Designing a minibinder against a cyclic nucleotide-binding domain

Our target is a cyclic nucleotide-binding domain-containing protein from Verrucomicrobium sp. GAS474, and our sequence may be just one domain of it. The site spans helices, strands and nearby loops.

Here is the target: MKDAPFQPDQEATMVATLRQVSFFSHLEDRHIVEIFKMSRLRQFERGEVVIPEGVYDSFVYILLTGEVEVRKNGASISRLHTTGDIFGELAIINYEPRSASVVAMTLTSCLAIDAAFLDTLLPHDRDTIYAVVYKLFAEIVANRLRATSNELAAVREENFELRLKLAKYQR

And here is the starting minibinder, 72 residues long: DEDEEKEEEKRRLFDEFISLANQAQDSDDNEEEKEEYIEAALDIAVAIKDIDSSPESNPQIAIILAVALRAQ

A model of the two together, with the target as the first chain:
């Protein structure tokens, strides 16, 4: 016996479950369904490149397990290790090549969402989704800036203390 | 430590779940094989949920349950 079509109560349960995830939490039901249909679970080995710098693609990633590092010109910019963290979001905002690479630091699993679905929507629906997603991405960027600023302050303090220690021994 | 053992078991189960879910997604032209992968993935999703009984269910649990529901 072949499977029956998707049951309506299973769809409603799927949508309610997905609303617990920040990316989906404020989207309309029909948009959650369509976006999730375009998504795929991806797994990356330690050291595997998730997003190559300088490449065009349309995927946004939600971290499920593991840890990734954002790199630009080989230098570590930030690390993401919290389930639900979103990366690759700039592909939705502009159609520029990726400004940084993302590398798996451990065995890492992600939900990969193909943002190409936006090209299939009417302008009104697309603008509605953008408003929700842009607010979420602004919060993500602000949090990353705060973390980077705190790290910079700590490094500057350590550098100052090392310079004082070195000056004591050079006399 | 009991919490560290639970997290290791959850990680192992999650890795197996992802493998089975992707195999089900890739088995478009073999419905019987696809259904076997889905059933195995659902068993693992339940096992992961049983380990993480916290009322503060995280996005990880929500997404694996949604994937399992989509596959049915």
């Amino acid at each position: 016996m072949k499977d029956a079509p998707f049951q309506p109560d299973q769809e409603a349960t799927m949508v309610a479950t997905l609303r617990q995830v920040s990316f989906f939490s404020h989207l309309e039901d029909r948009h959650i369904v369509e976006i999730f249909k375009m998504s795929r679970l991806r797994q990356f080995e330690r050291g595997e490149v998730v997003i190559p710098e300088g490449v065009y693609d349309s995927f946004v990633y939600i971290l499920l397990t593991g840890e990734v590092e954002v790199r630009k010109n080989g230098a570590s910019i930030s690390r993401l290790h919290t389930t639900g963290d979103i990366f690759g979001e700039l592909a939705i905002i502009n159609y520029e090549p990726r400004s940084a690479s993302v590398v798996a630091m451990t065995l890492t699993s992600c939900l990969a969402i193909d943002a190409a679905f936006l090209d299939t929507l009417l302008p009104h629906d697309r603008d509605t989704i953008y408003a929700v997603v842009y607010k979420l991405f602004a919060e993500i960027v602000a949090n990353r800036l705060r973390a980077t600023s705190n790290e910079l302050a700590a490094v500057r303090e350590e550098n100052f203390e090392l310079r004082l220690k070195l000056a004591k021994y050079q006399r | 430590d009991e919490d560290e053992e639970k997290e290791e078991e959850k990680r192992r189960l999650f890795d197996e779940f992802i493998s089975l879910a992707n195999q089900a997604q890739d088995s478009d032209d073999n419905e019987e094989e696809k259904e076997e992968y889905i059933e195995a993935a659902l068993d693992i999703a339940v096992a992961i949920k049983d380990i993480d009984s916290s009322p503060e269910s995280n996005p990880q649990i929500a997404i694996i349950l949604a994937v399992a529901l989509r596959a049915q």

Every structure and outcome I describe is a prediction, not an experimental result.

The binder starts out using mainly its first and third helices. Each trial changes the parent sequence, meaning the best design so far, and is compared with it. Residues belong to the binder unless I assign them to the target.

Trial 1 swaps arginine 70 to glutamine. In the loop after helix 3, the arginine rests against target Phe36 and hydrogen-bonds to its backbone and to target Ser39. The swap is predicted to weaken binding and is dropped. The variant cannot be placed reliably, but glutamine, shorter and uncharged, may struggle to make those bonds.

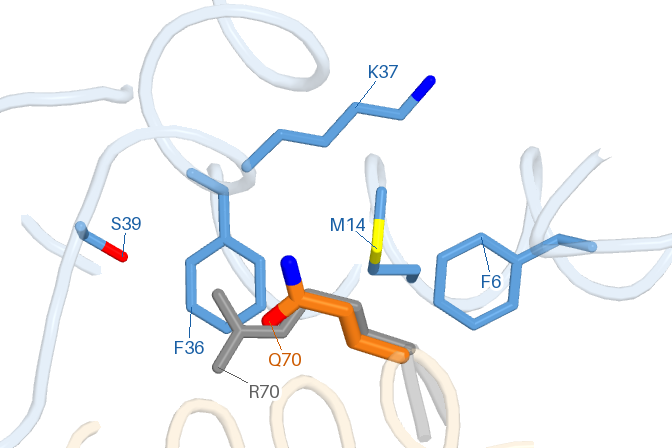
Arginine 70 to glutamine near target Phe36, Lys37 and Ser39, with the old side chain gray, the new one orange and target residues blue. Each close-up shows one of several predicted models, with close polar atoms joined by dashes; a bond that most other predictions lack is treated as absent in the text.

Trial 2 changes alanine 62 to glycine and valine 67 to serine, in helix 3, where they touch target Thr17 and Phe36 respectively. The pair underperforms in silico, so the parent sequence stays. No trustworthy arrangement emerges. Glycine may loosen the helix and serine gives up hydrophobic surface, but we cannot separate their effects.

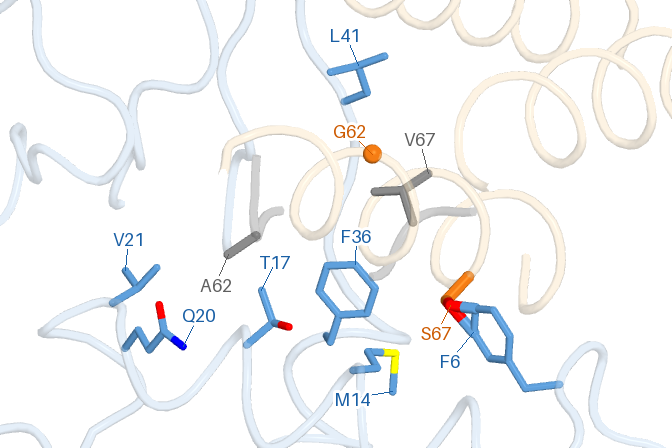
Alanine 62 to glycine and valine 67 to serine, near target Thr17, Phe36 and Leu41.

Trial 3 takes asparagine 22 to leucine and alanine 66 to leucine. Asn22, in helix 1, grazes target Leu41, while Ala66, in helix 3, meets target Leu18 and Phe36. Together they are expected to help, and both carry forward. Leu22 lies against target Leu41 and Gln43, and Leu66 keeps alanine's partners. The binder shifts, Gln25 gaining a hydrogen bond to the backbone of target Leu41 as Asp15 loses its bond to target Gln43. More buried hydrophobic surface is a plausible reason, from either leucine or both.

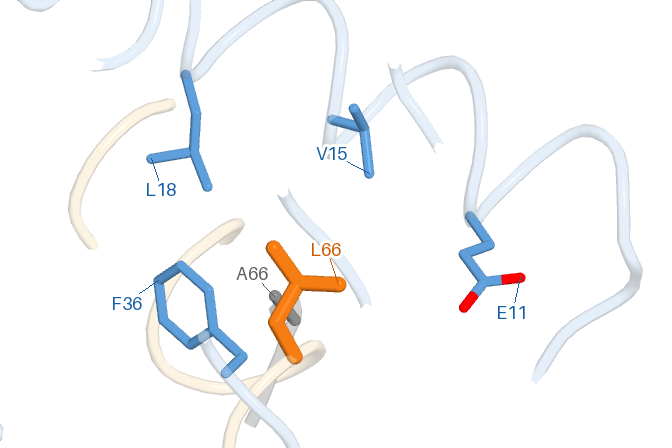
Alanine 66 to leucine near target Leu18 and Phe36, with the old binder overlaid on the new pose.

Trial 4 swaps isoleucine 18 to glutamate, where helix 1 sits against target Leu41, Leu64 and Ser109. This is a far poorer predicted binder, and we leave it behind. Its placement is uncertain, but burying a charge beside leucines is probably costly.

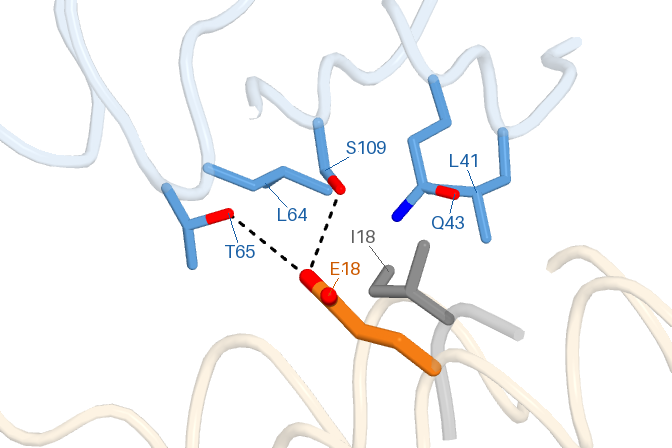
Isoleucine 18 to glutamate near target Leu41, Leu64 and Ser109.

Trial 5 changes proline 59 to threonine, early in helix 3, where the proline brushes target Thr17 and Leu18. The swap is predicted to improve binding and joins the parent sequence. Threonine only skims those residues and target Thr83. Elsewhere, Val67 gains target Leu111 and Asn58 loses target Thr17. These contacts do not clearly explain the gain.

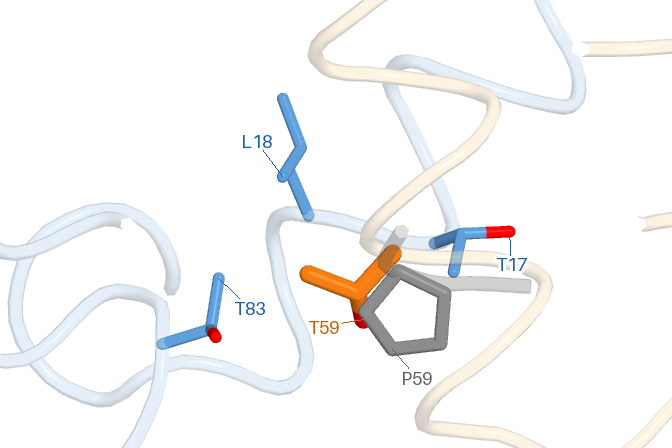
Proline 59 to threonine near target Thr17, Leu18 and Thr83.

Trial 6 swaps leucine 22 to histidine, at the contact with target Leu41 and Gln43. It is expected to hurt, so leucine stays. Histidine keeps both partners and adds target Arg42, but Ile18 loses target Ser109 and Asp26 loses a salt bridge to target Arg40. A polar ring may suit this spot less well and disturb its neighbors.

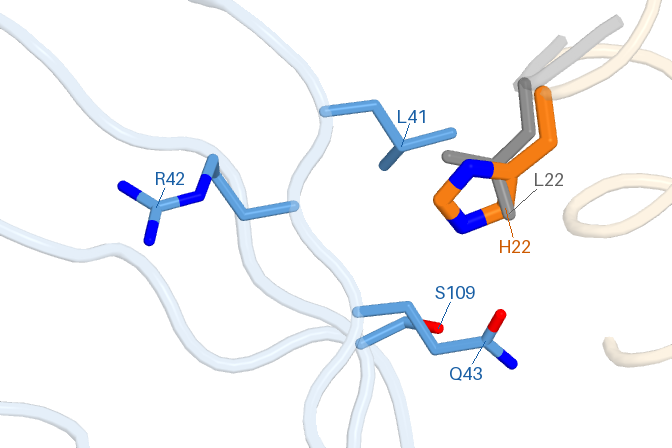
Leucine 22 to histidine near target Leu41, Arg42 and Gln43.

Trial 7 takes aspartate 15 to serine, in helix 1, where the aspartate just reaches target Thr65. Predicted binding is about the same, and the parent sequence stands. Serine makes no lasting target contact, suggesting that the light touch contributes little.

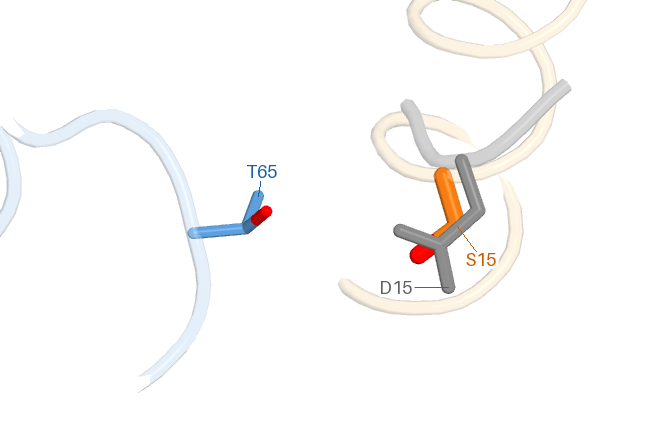
Aspartate 15 to serine beside target Thr65.

Trial 8 changes aspartate 15 to threonine, starting from that same faint contact. The variant comes out level in silico and is not kept. Threonine also grazes target Thr65, so this position seems to tolerate small polar residues, charged or not.

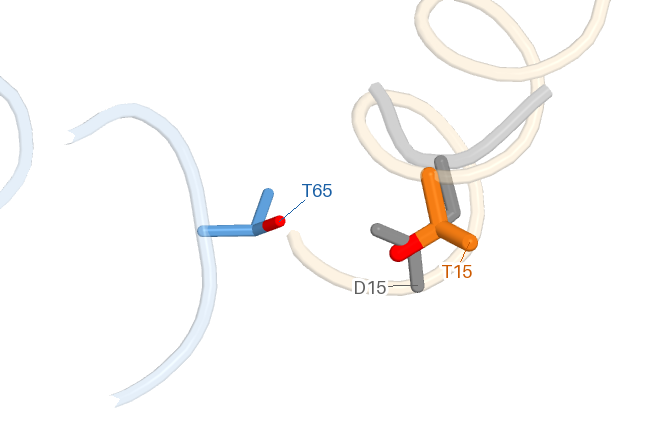
Aspartate 15 to threonine beside target Thr65.

Trial 9 swaps leucine 66 to phenylalanine. The leucine nestles against target Leu18 and Phe36. The change is predicted to impair binding and is discarded. The ring keeps target Phe36 but loses Leu18, although the binder's Leu69 gains target Met14. A rigid, bulky ring probably fits here less well than leucine.

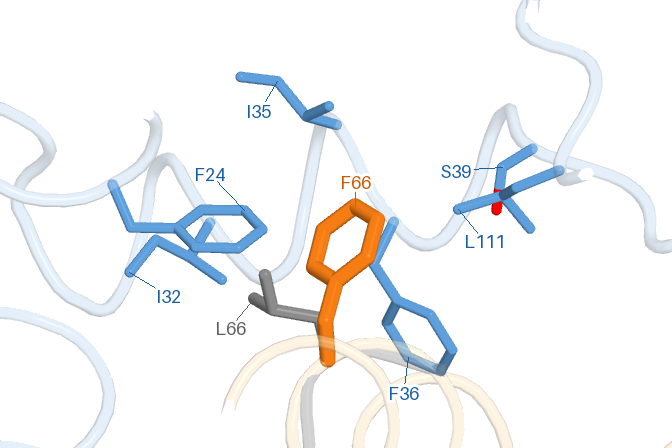
Leucine 66 to phenylalanine near target Ile32, Ile35 and Phe36, with the old binder overlaid on the new pose.

Trial 10 changes valine 67 to methionine, where valine contacts target Phe36 and Leu111. This variant outperforms the parent sequence in silico and replaces it. Methionine holds both partners and extends to target Arg40 and Leu41. The binder shifts: among other changes, Glu56 hydrogen-bonds to target Thr83, while Phe14 and Ile18 leave target Leu64. The long, flexible, nonpolar side chain likely bridges the target's helix and strand better.

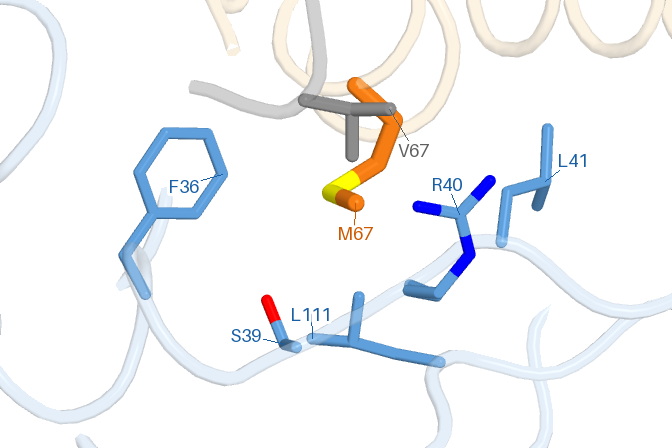
Valine 67 to methionine near target Phe36, Arg40, Leu41 and Leu111.

Trial 11 combines aspartate 15 to isoleucine, glutamine 25 to leucine and arginine 70 to glutamine. Asp15 now touches target Leu107. Gln25 lies along target Arg40 and Leu41, bonding to the latter's backbone, and Arg70 meets target Phe36 and bonds to the backbone of target Lys37 and Ser39. The combination is predicted to weaken binding greatly and is dropped. There is no dependable structure, but lost backbone bonds are a reasonable guess, and glutamine 70 is unfavorable even alone.

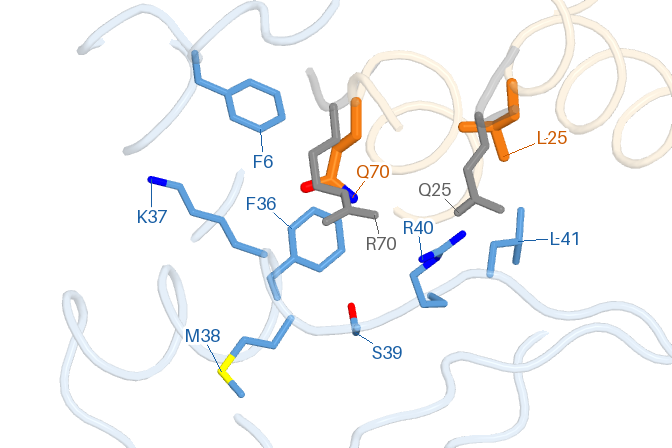
Arginine 70 to glutamine and glutamine 25 to leucine, near target Lys37, Ser39, Arg40 and Leu41.

Trial 12 takes isoleucine 38 to valine, alanine 62 to glycine and arginine 70 to lysine. Ile38, in helix 2, has no regular target partner, Ala62 brushes target Thr17, and Arg70 makes its backbone bonds close to the like charge of target Arg40. The result is a better predicted binder, and all three carry forward. Val38 and Gly62 add no contacts. Lys70 keeps the backbone bonds and rests against target Phe36 and Lys37. Ile63 gains target Leu18 and Val21, and Gln72 bonds to target Arg40. Lysine may preserve the anchor with less repulsion, though no variant tests it alone.

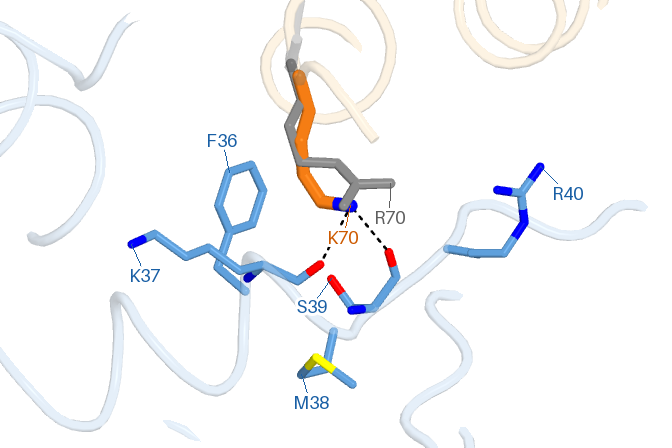
Arginine 70 to lysine near target Phe36, Lys37, Ser39 and Arg40.

Trial 13 changes alanine 21 to glutamine, asparagine 30 to methionine and alanine 71 to proline. Ala21, in helix 1, skims target Leu41. In the loops, Asn30 has no steady partner and Ala71 grazes target Lys2 and Asp3. The set underperforms badly in silico and is rejected. Contacts at 21 and 30 are unchanged, while Pro71 meets target Phe6. Ile18 gains target Gln43, but Ile63, Ile64 and Gln72 lose target Val21, Leu41 and Arg40 respectively. Proline may redirect the tail, though the blame could be shared.

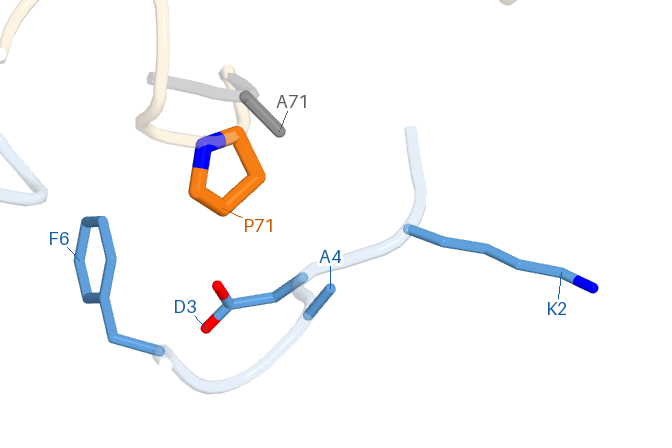
Alanine 71 to proline near target Lys2, Asp3 and Phe6.

Trial 14 swaps isoleucine 18 to valine, aspartate 28 to alanine and leucine 66 to alanine. Ile18 contacts target Thr65 and Ser109, Asp28 sits in a loop without lasting target contact, and Leu66 touches target Met14, Thr17, Leu18 and Phe36. These swaps are expected to hurt, and none is kept. Val18 meets target Leu41, Gln43 and Ser109, Ala28 stays unengaged, and Ala66 retains only target Phe36. Lost packing at 66 is a likely contributor, although it is not isolated.

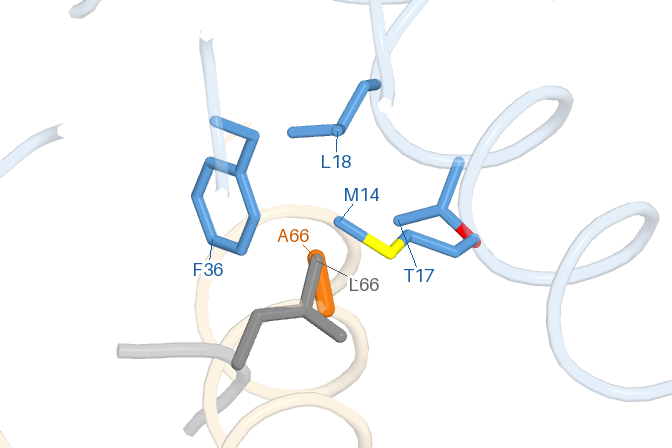
Leucine 66 to alanine near target Met14, Thr17, Leu18 and Phe36.

Trial 15 takes alanine 71 to histidine, at the light contact with target Lys2 and Asp3. Predicted binding hardly moves, so alanine remains. Histidine only brushes target Asp3, and the binder's Glu31 comes near that same negative charge. The side chain at 71 probably contributes little directly.

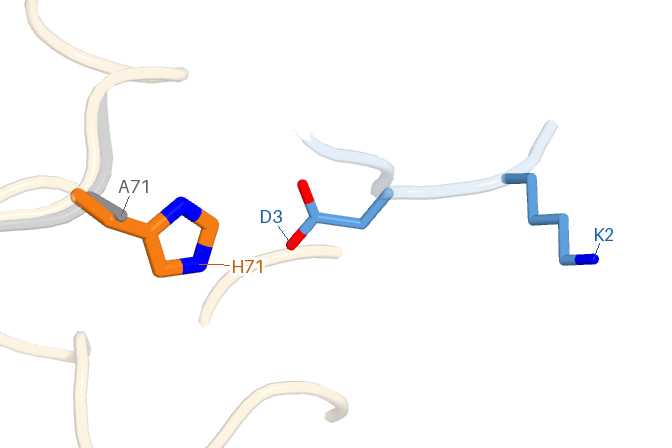
Alanine 71 to histidine near target Lys2 and Asp3.

Trial 16 changes alanine 21 to proline and lysine 70 to glutamate. Ala21 grazes target Leu41, while Lys70 meets target Phe36 and Lys37 and bonds to the target's backbone at Lys37 and Ser39. The pair is predicted to impair binding severely and is dropped. The complex cannot be modelled with confidence. Proline could distort helix 1, and glutamate cannot donate lysine's hydrogen bonds, so either could be responsible.

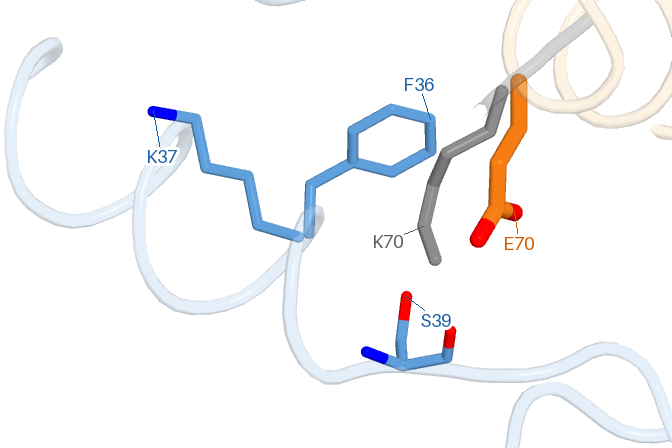
Lysine 70 to glutamate near target Phe36, Lys37 and Ser39, with the variant overlaid on the earlier design's pose.

The best design overall comes from trial 12, carrying Leu22, Val38, Thr59, Gly62, Leu66, Met67 and Lys70. It is a far better predicted binder than the start, with a confidently modelled interface.

Here is its sequence: DEDEEKEEEKRRLFDEFISLALQAQDSDDNEEEKEEYVEAALDIAVAIKDIDSSPESNTQIGIILLMALKAQ

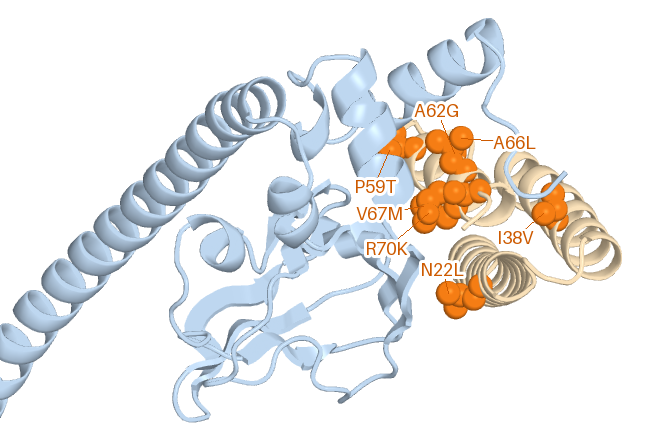
The whole final complex, target pale blue and binder pale orange, with side chains that differ from the start as orange spheres.

So what does this target want? The predictions favor a hydrophobic face on helix 3: Ile63 against target Leu18, Val21 and Leu64, a medium-sized leucine at 66 against target Leu18 and Phe36, and a flexible methionine at 67 spanning target Phe36, Leu41 and Leu111. On helix 1, they favor nonpolar Ile18 and Leu22 against the target's strands.

Around that core, they favor polar anchors: Gln25 and Gln60 bonding to the target's backbone, Asp26 pairing with target Arg40, and a long, positive hydrogen-bond donor at 70. They argue against a negative charge at 18, histidine at 22, phenylalanine at 66 and glutamine at 70. Less certainly, because these come in combined swaps, they also discourage small residues at 66 and 67, glutamate at 70, and proline at 21 or 71.